# Editing a nanobody against an ArsR family regulator

An aspartate carries its negative charge on a helix beside a patch of alanines and leucines. This site belongs to the target, an ArsR family transcriptional regulator from the Erythrobacter/Porphyrobacter group, and the binder is a nanobody. All structures and binding outcomes here come from a predictive model, not from measurement.

Target sequence: MSLAAAAAAQLLTIQRLEVLQLLADQPSGSANDAALCEALNAMSHVVSRDRMRELLFWLQAQGALHVLDLRMSSGMIVATLTERGHDIARGRSRIAGVAAIDGREA

Starting nanobody: QVQLVESGGGLVQAGGSLRLSCAVSGRIPDNLNTGWFRQAPGKEREFVATISRSNGRPLYADSVKGRFTISRDTAKNMVFLQMNSLKIEDTALYYCAVTKVMLSADNKLAFKPLYWGQGTQVTVSS

This is the structural model for those sequences.
């Protein structure tokens, strides 16, 4: 694995955590992919709609959120946190591939 | 601990300019922004501008867009707000803040201040 590939893999773990945290901040636990893209971009992460969709499908596969696919009707994907996703976003549990919340206190 | 110290406020005539400065100290996570909020008498604090600490991308409230410019000096850990074409309604106590990017319930960008400075007064006279 090249140094560039290792750095990209680490960045992906941070972006996954930030998506979960953005969703957890919503009262409904839900947001669409375009809004999540805009929010990550505002945090200095340049993320395309396609990359965001990959992130969301990966997180669904881990049981952290559920994806409602509305691409045929409204052109968007809606992600909603599961109970496990809320726990990960708050640091109550962890999964491989998502960055740790509190690296200072372990 | 995070500390923010604002300076540069004062009295200025409408149509004039003023430049605010914010010295930021302490450790701040890379995914947080630095920005400006303001509070006019009898009103709630409102967002003015934010700047990404990583890539310098600015965002502005509609009420100040085209008139205010947020910038940074990363070497000195400073953030600036250049205020041009000042209006009487810009009169407020201006706060520098470390802000968290959030989404509102209607899926729009929102900025939550986590740490505040003491504020610097800007007064625009006719």
């Amino acid at each position: 694995m090249s140094l560039a590939a290792a750095a990209a893999a680490q960045l992906l773990t941070i972006q996954r955590l930030e998506v979960l945290q953005l969703l957890a901040d919503q009262p409904s636990g839900s947001a669409n992919d375009a809004a999540l893209c805009e929010a990550l971009n505002a945090m200095s992460h340049v993320v395309s709609r396609d990359r965001m969709r990959e992130l969301l499908f990966w997180l669904q596969a881990q049981g952290a959120l559920h994806v409602l696919d509305l691409r045929m009707s409204s052109g968007m994907i809606v992600a909603t946190l599961t109970e496990r996703g809320h726990d990960i976003a708050r640091g109550r549990s962890r999964i491989a591939g998502v960055a740790a919340i509190d690296g200072r206190e372990a | 601990q995070v500390q923010l110290v604002e300076s540069g406020g004062g009295l200025v005539q409408a149509g004039g300019s003023l430049r605010l400065s914010c010295a930021v100290s302490g450790r701040i996570p890379d995914n947080l922004n630095t920005g400006w909020f303001r509070q006019a008498p009898g009103k709630e604090r409102e967002f003015v501008a934010t700047i990404s600490r990583s890539n310098g991308r600015p965002l502005y409230a509609d009420s100040v867009k085209g008139r205010f410019t947020i910038s940074r000096d990363t070497a000195k850990n400073m953030v600036f707000l250049q205020m041009n074409s000042l209006k009487i309604e810009d009169t407020a106590l201006y706060y520098c803040a470390v802000t968290k990017v959030m989404l509102s319930a209607d899926n729009k960008l929102a900025f939550k201040p986590l740490y505040w400075g003491q504020g610097t007064q800007v007064t625009v006279s006719s």

Numbering runs sequentially along each chain, with no antibody scheme. The aspartate is target D25, paired with binder K100 in CDR3, the third binding loop. Each variant is made from the baseline, the best design so far, and compared with it.

## Variant 1: R to N at position 53, S to T at position 104

Problem. Binder R53 in CDR2 grazes target S44, while S104 in CDR3 hydrogen-bonds through its backbone to target Q26. What do these edits do?

Solution. By the model, binding is about as likely as before, so the baseline stays. N53 has no stable contact, and T104 keeps the bond. Neither original side chain appears essential.

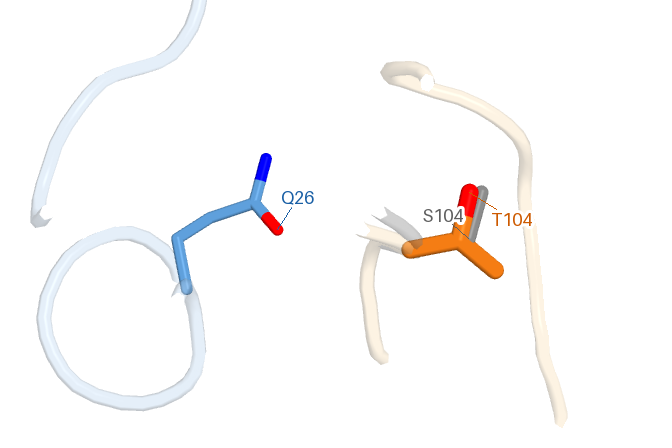
S to T at position 104 beside target Q26, with the old side chain gray, the new one orange and the target blue. In every panel, a dashed line is a polar contact in that particular model; some don't hold up in repeat predictions, and the text doesn't count them.

## Variant 2: L to W at position 109

Problem. Binder L109 in CDR3 rests against target E38, A39 and A42 on a helix. How does a larger hydrophobic group fare?

Solution. The model finds this variant far less likely to bind. W109 meets the same residues, but the binder shifts. Binder N31 and R57 find new hydrogen bonds, while those to target Q26 from S104 and to target S44 from S52 disappear. The indole is probably too bulky here.

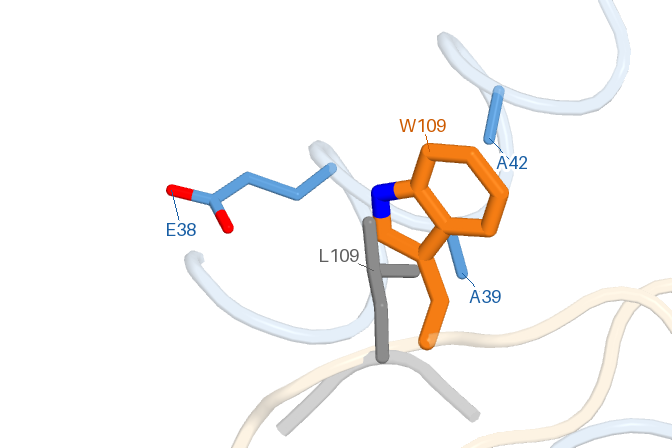
L to W at position 109, with target E38, A39 and A42.

## Variant 3: S to Y at position 104

Problem. Binder S104 reaches target Q26 through its backbone. Does an aromatic side chain matter?

Solution. Binding becomes less likely, by the model. Y104 retains the backbone bond, so the contacts do not explain the decline.

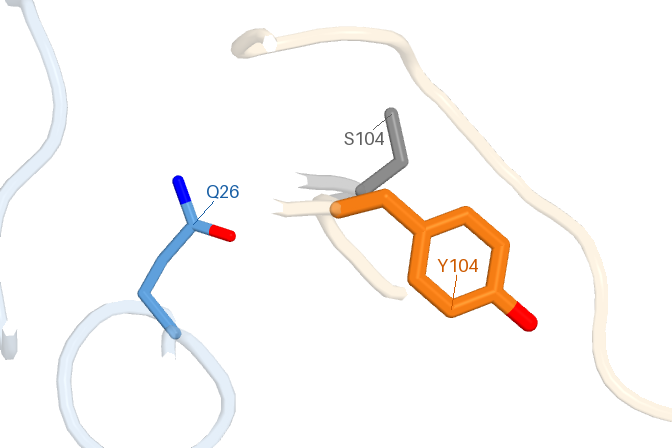
S to Y at position 104, with target Q26.

## Variant 4: L to I at position 103

Problem. Binder L103 in CDR3 lies on target A35, L36 and A39. What follows from moving its branch nearer the backbone?

Solution. The variant is more likely to bind, by the model, and becomes the baseline. I103 keeps those contacts and adds target L22, Q26 and A31. Binder S54 gains a hydrogen bond to the target M43 backbone, while S52 loses its bond to target S44. Branching at the beta carbon may suit this largely hydrophobic patch.

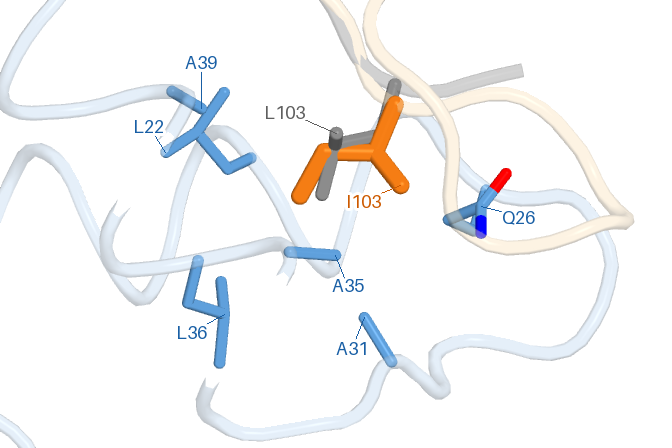
L to I at position 103, with target L22, Q26, A31, A35, L36 and A39.

## Variant 5: A to G at position 105

Problem. Binder A105 in CDR3 only brushes target Q26. What does removing its methyl group do?

Solution. The modelled chance of binding hardly moves, and the baseline stands. G105 brushes the same residue, suggesting the methyl contributes little.

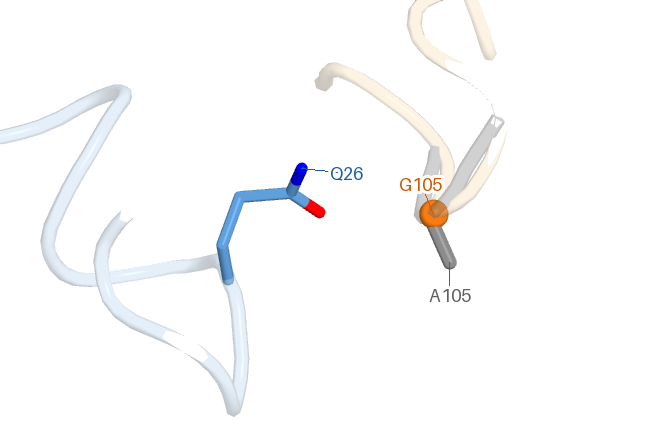
A to G at position 105, with target Q26.

## Variant 6: D to Y at position 30, L to M at position 109

Problem. Binder D30 in CDR1 grazes target M43, and L109 now sits against target E38 and A39. How does this pair of edits fare?

Solution. The model rates the pair less likely to bind. Y30 makes no lasting contact, and M109 trades target E38 for A42. Flexible methionine may fit less well than leucine, but either edit could be responsible.

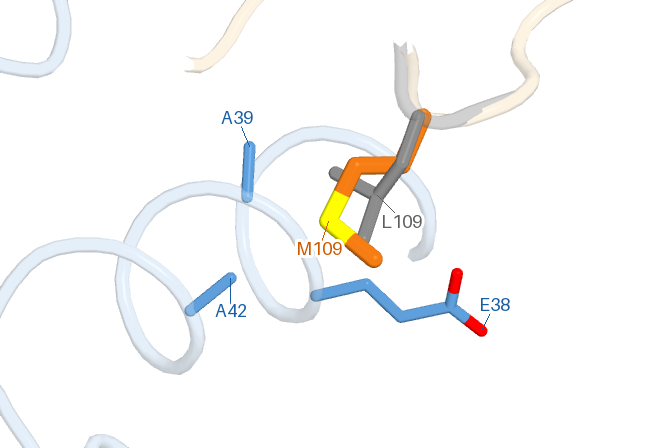
L to M at position 109, with target E38, A39 and A42.

## Variant 7: R to L at position 57

Problem. Binder R57 in CDR2 lightly touches target N41. What happens with an uncharged, aliphatic replacement?

Solution. By the model, the binder is less likely to bind. L57 still only grazes target N41. Binder S54 switches its hydrogen bond from target M43 to S44, and L109 moves from target E38 to A42. These small rearrangements offer no clear cause.

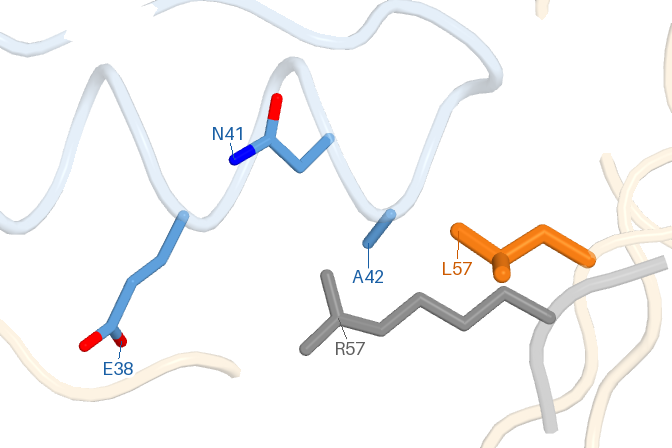
R to L at position 57, with target E38, N41 and A42.

## Variant 8: N to V at position 107

Problem. Binder N107 in CDR3 hydrogen-bonds to the backbone of target N32, in a strand, and lies against N32 and A35. What does a nonpolar side chain do here?

Solution. Binding is far less likely in the model. V107 cannot form that bond and scarcely reaches either residue. Binder I103 also loses target A31, and the bonds to target Q26 and M43 go. The amide probably anchors this stretch of CDR3.

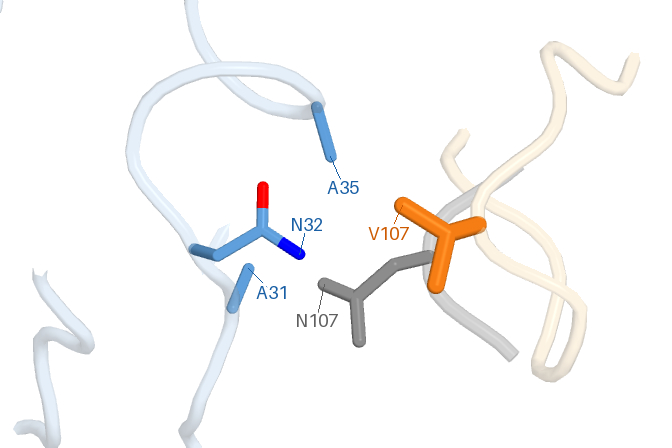
N to V at position 107, with target A31, N32 and A35.

## Variant 9: S to A at position 52, R to Y at position 57

Problem. In CDR2, binder S52 grazes target A42 and M43, and R57 grazes target N41. What is the combined effect?

Solution. The model sees about the same likelihood of binding, and the baseline is kept. A52 settles against target S44, while Y57 skims target N41 and A42. Binder S54 and N55 form new bonds to target S44, perhaps offsetting the lost bond to M43. Arginine is evidently not required at position 57 in this combination.

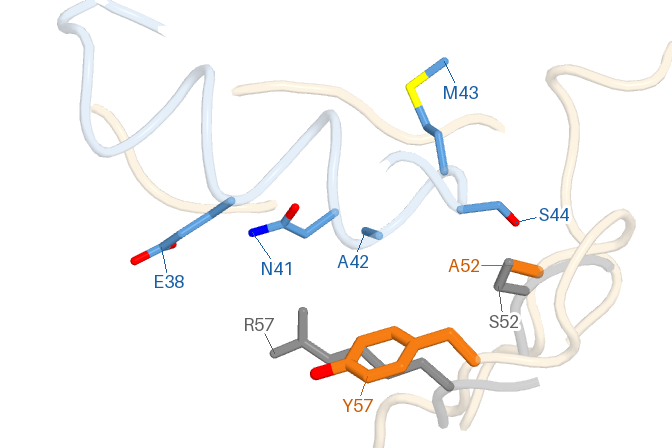
S to A at position 52 and R to Y at position 57, with target E38, N41, A42, M43 and S44.

## Variant 10: N to A at position 55, S to R at position 104

Problem. Binder N55 in CDR2 hydrogen-bonds to the target S44 backbone, and the S104 backbone bonds to target Q26. What comes of shrinking one and enlarging the other?

Solution. This variant is about as likely to bind as the baseline, by the model, and is not carried forward. A55 loses its bond, but binder S52 gains one to target S44, possibly compensating. R104 keeps the backbone bond, so size alone seems not to explain tyrosine's earlier result.

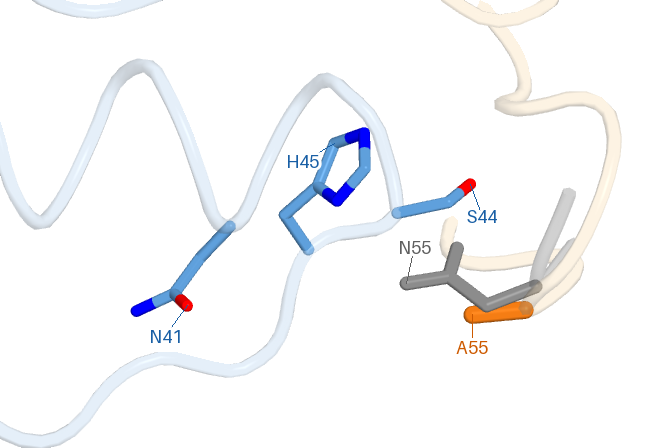
N to A at position 55, with target N41, S44 and H45.

## Variant 11: N to I at position 55, V to A at position 101

Problem. Binder N55 bonds to the target S44 backbone, and V101 in CDR3 covers target A39, A42 and M43. How do these replacements compare?

Solution. Together they leave the binder less likely to bind, by the model. I55 rests on target S44 without the bond, and A101 reaches only target M43, though binder L109 and F111 pick up A42. Lost hydrophobic coverage is a plausible cause, but the edits are not separated.

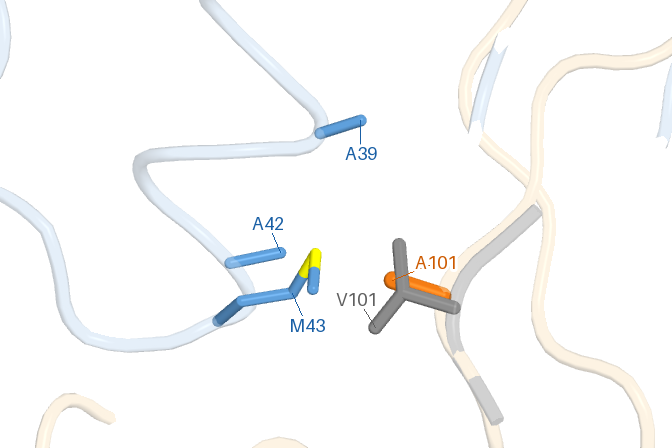
V to A at position 101, with target A39, A42 and M43.

## Variant 12: I to V at position 103

Problem. Binder I103 spans target L22, Q26, A31, A35, L36 and A39. What does trimming one carbon do?

Solution. The model's estimate of binding is essentially unchanged, so isoleucine stays. V103 retains packing only with target A35, but its backbone bonds to target Q26. Both residues are beta-branched, so that shape may matter more than breadth of contact.

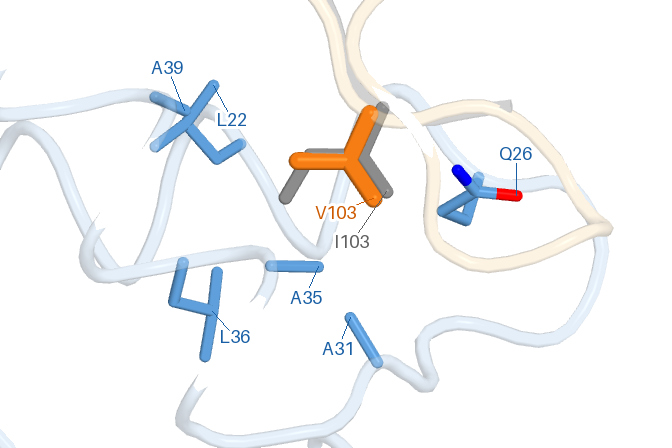
I to V at position 103, with target L22, Q26, A31, A35, L36 and A39.

## Variant 13: N to F at position 33, K to N at position 100

Problem. Binder N33 in CDR1 hydrogen-bonds to the target A42 backbone, and K100 forms a salt bridge with target D25. What results from replacing both?

Solution. The result is far less likely to bind, according to the model. F33 leans on target A42, and N100 has no stable partner. Binder M102 also loses target D25, and V101 loses target A42. The broken salt bridge is a natural suspect, though the phenyl ring may share the blame.

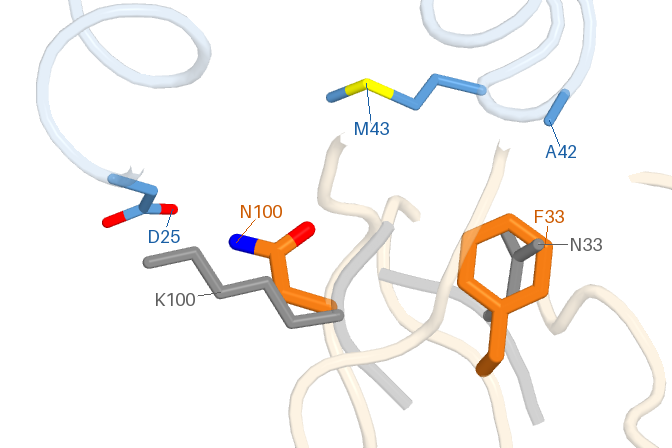
N to F at position 33 and K to N at position 100, with target D25, A42 and M43.

## Variant 14: N to P at position 33, S to A at position 52

Problem. Binder N33 bonds to the target A42 backbone, while S52 brushes target A42 and M43. How do two nonpolar replacements fare?

Solution. The model judges this variant more likely to bind, making it the new baseline. P33 only grazes target A42, and A52 sits against target S44. Binder N31 gains a hydrogen bond to target E18, and the R53 and S54 backbones bond to target S44, replacing the bond to M43. Proline may reshape CDR1 helpfully, but it is never tested alone.

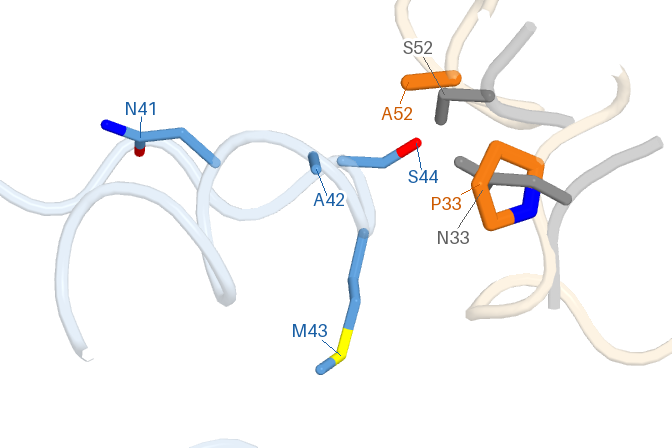
S to A at position 52 and N to P at position 33, with target N41, A42, M43 and S44.

## Variant 15: L to G at position 109

Problem. In this baseline, binder L109 lies against target A39 and A42. What happens without the side chain?

Solution. By the model, binding becomes far less likely. G109 has no lasting contact, binder N107 loses its bond to target N32, and N55 and R57 lose packing with target S44 and N41. Given the tryptophan result, this spot seems to need a medium-sized hydrophobic group.

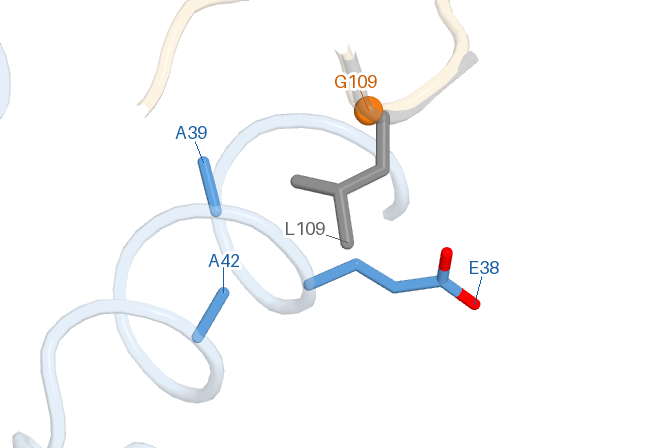
L to G at position 109, with target E38, A39 and A42.

## Variant 16: S to V at position 54, A to T at position 110

Problem. Binder S54 in CDR2 bonds through its backbone to target S44, and A110 in CDR3 has no stable target contact. What do beta-branched residues do here?

Solution. Binding is more likely, by the model, and both edits enter the baseline. V54 keeps the bond and adds packing against target S44, while T110 stays out of contact. Binder N55 gains hydrogen bonds with target N41, S44 and H45, though I103 loses packing with target Q26. CDR2 probably fits the target loop more closely, but neither edit can be credited alone.

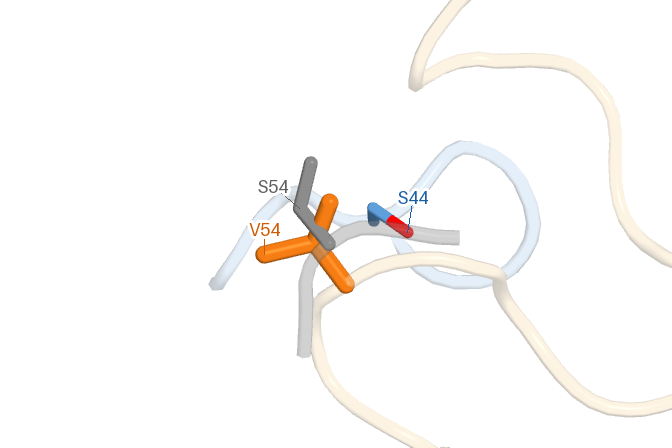
S to V at position 54, with target S44.

## Variant 17: S to H at position 104

Problem. Binder S104 still bonds through its backbone to target Q26. How does an imidazole fare?

Solution. The model considers this variant far less likely to bind. H104 loses the contact, and the binder shifts. The backbone bonds from binder residues 53 to 55 to target S44 break, as A52 and R53 engage target M43. Since tyrosine also does poorly, while threonine and arginine are tolerated in paired edits, a rigid ring may be the trouble.

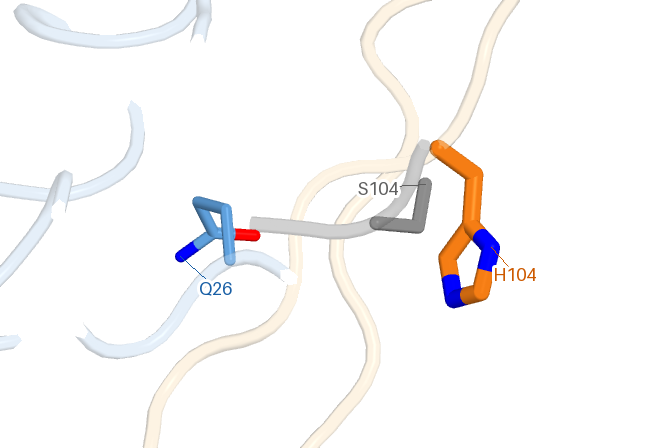
S to H at position 104, with target Q26.

## The resulting design

Variant 16 is the best overall. By the model, it is far more likely to bind than the starting nanobody, and its interface is predicted with confidence. It carries N to P at position 33, S to A at position 52, S to V at position 54, L to I at position 103 and A to T at position 110.

Final nanobody: QVQLVESGGGLVQAGGSLRLSCAVSGRIPDNLPTGWFRQAPGKEREFVATIARVNGRPLYADSVKGRFTISRDTAKNMVFLQMNSLKIEDTALYYCAVTKVMISADNKLTFKPLYWGQGTQVTVSS

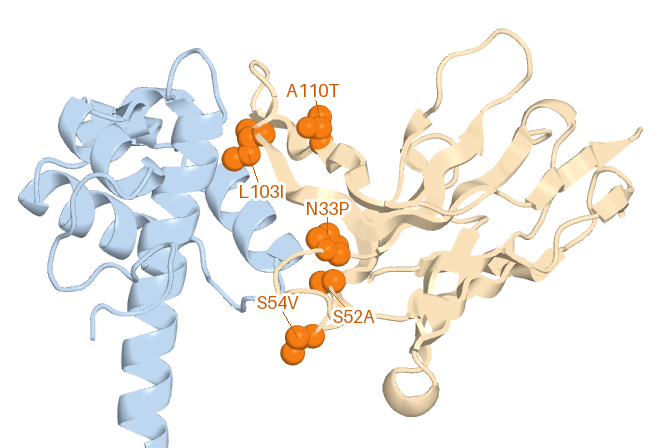
The final complex, with the target pale blue, the binder pale orange and the side chains that differ from the start as orange spheres.

## What this target wants

The predictions favor a CDR3 that covers the target's helical patch with aliphatic side chains: valine at 101, beta-branched isoleucine or valine at 103, and leucine at 109. Around these, they favor keeping binder K100 opposite target D25, the N107 amide on the target N32 backbone, and the backbone bond from position 104 to target Q26.

At the target's S44 loop, the preferred design offers CDR2 backbone hydrogen bonds, compact A52 and V54, and a polar N55, while binder N31 reaches target E18. Its P33 and T110 arrive in paired edits, so their separate value is unknown.

The predictions argue against aromatic rings at binder position 104, tryptophan or glycine at 109, valine at 107 and leucine at 57. Shrinking V101 or removing the K100 charge also looks unfavorable, though each is seen only alongside another edit.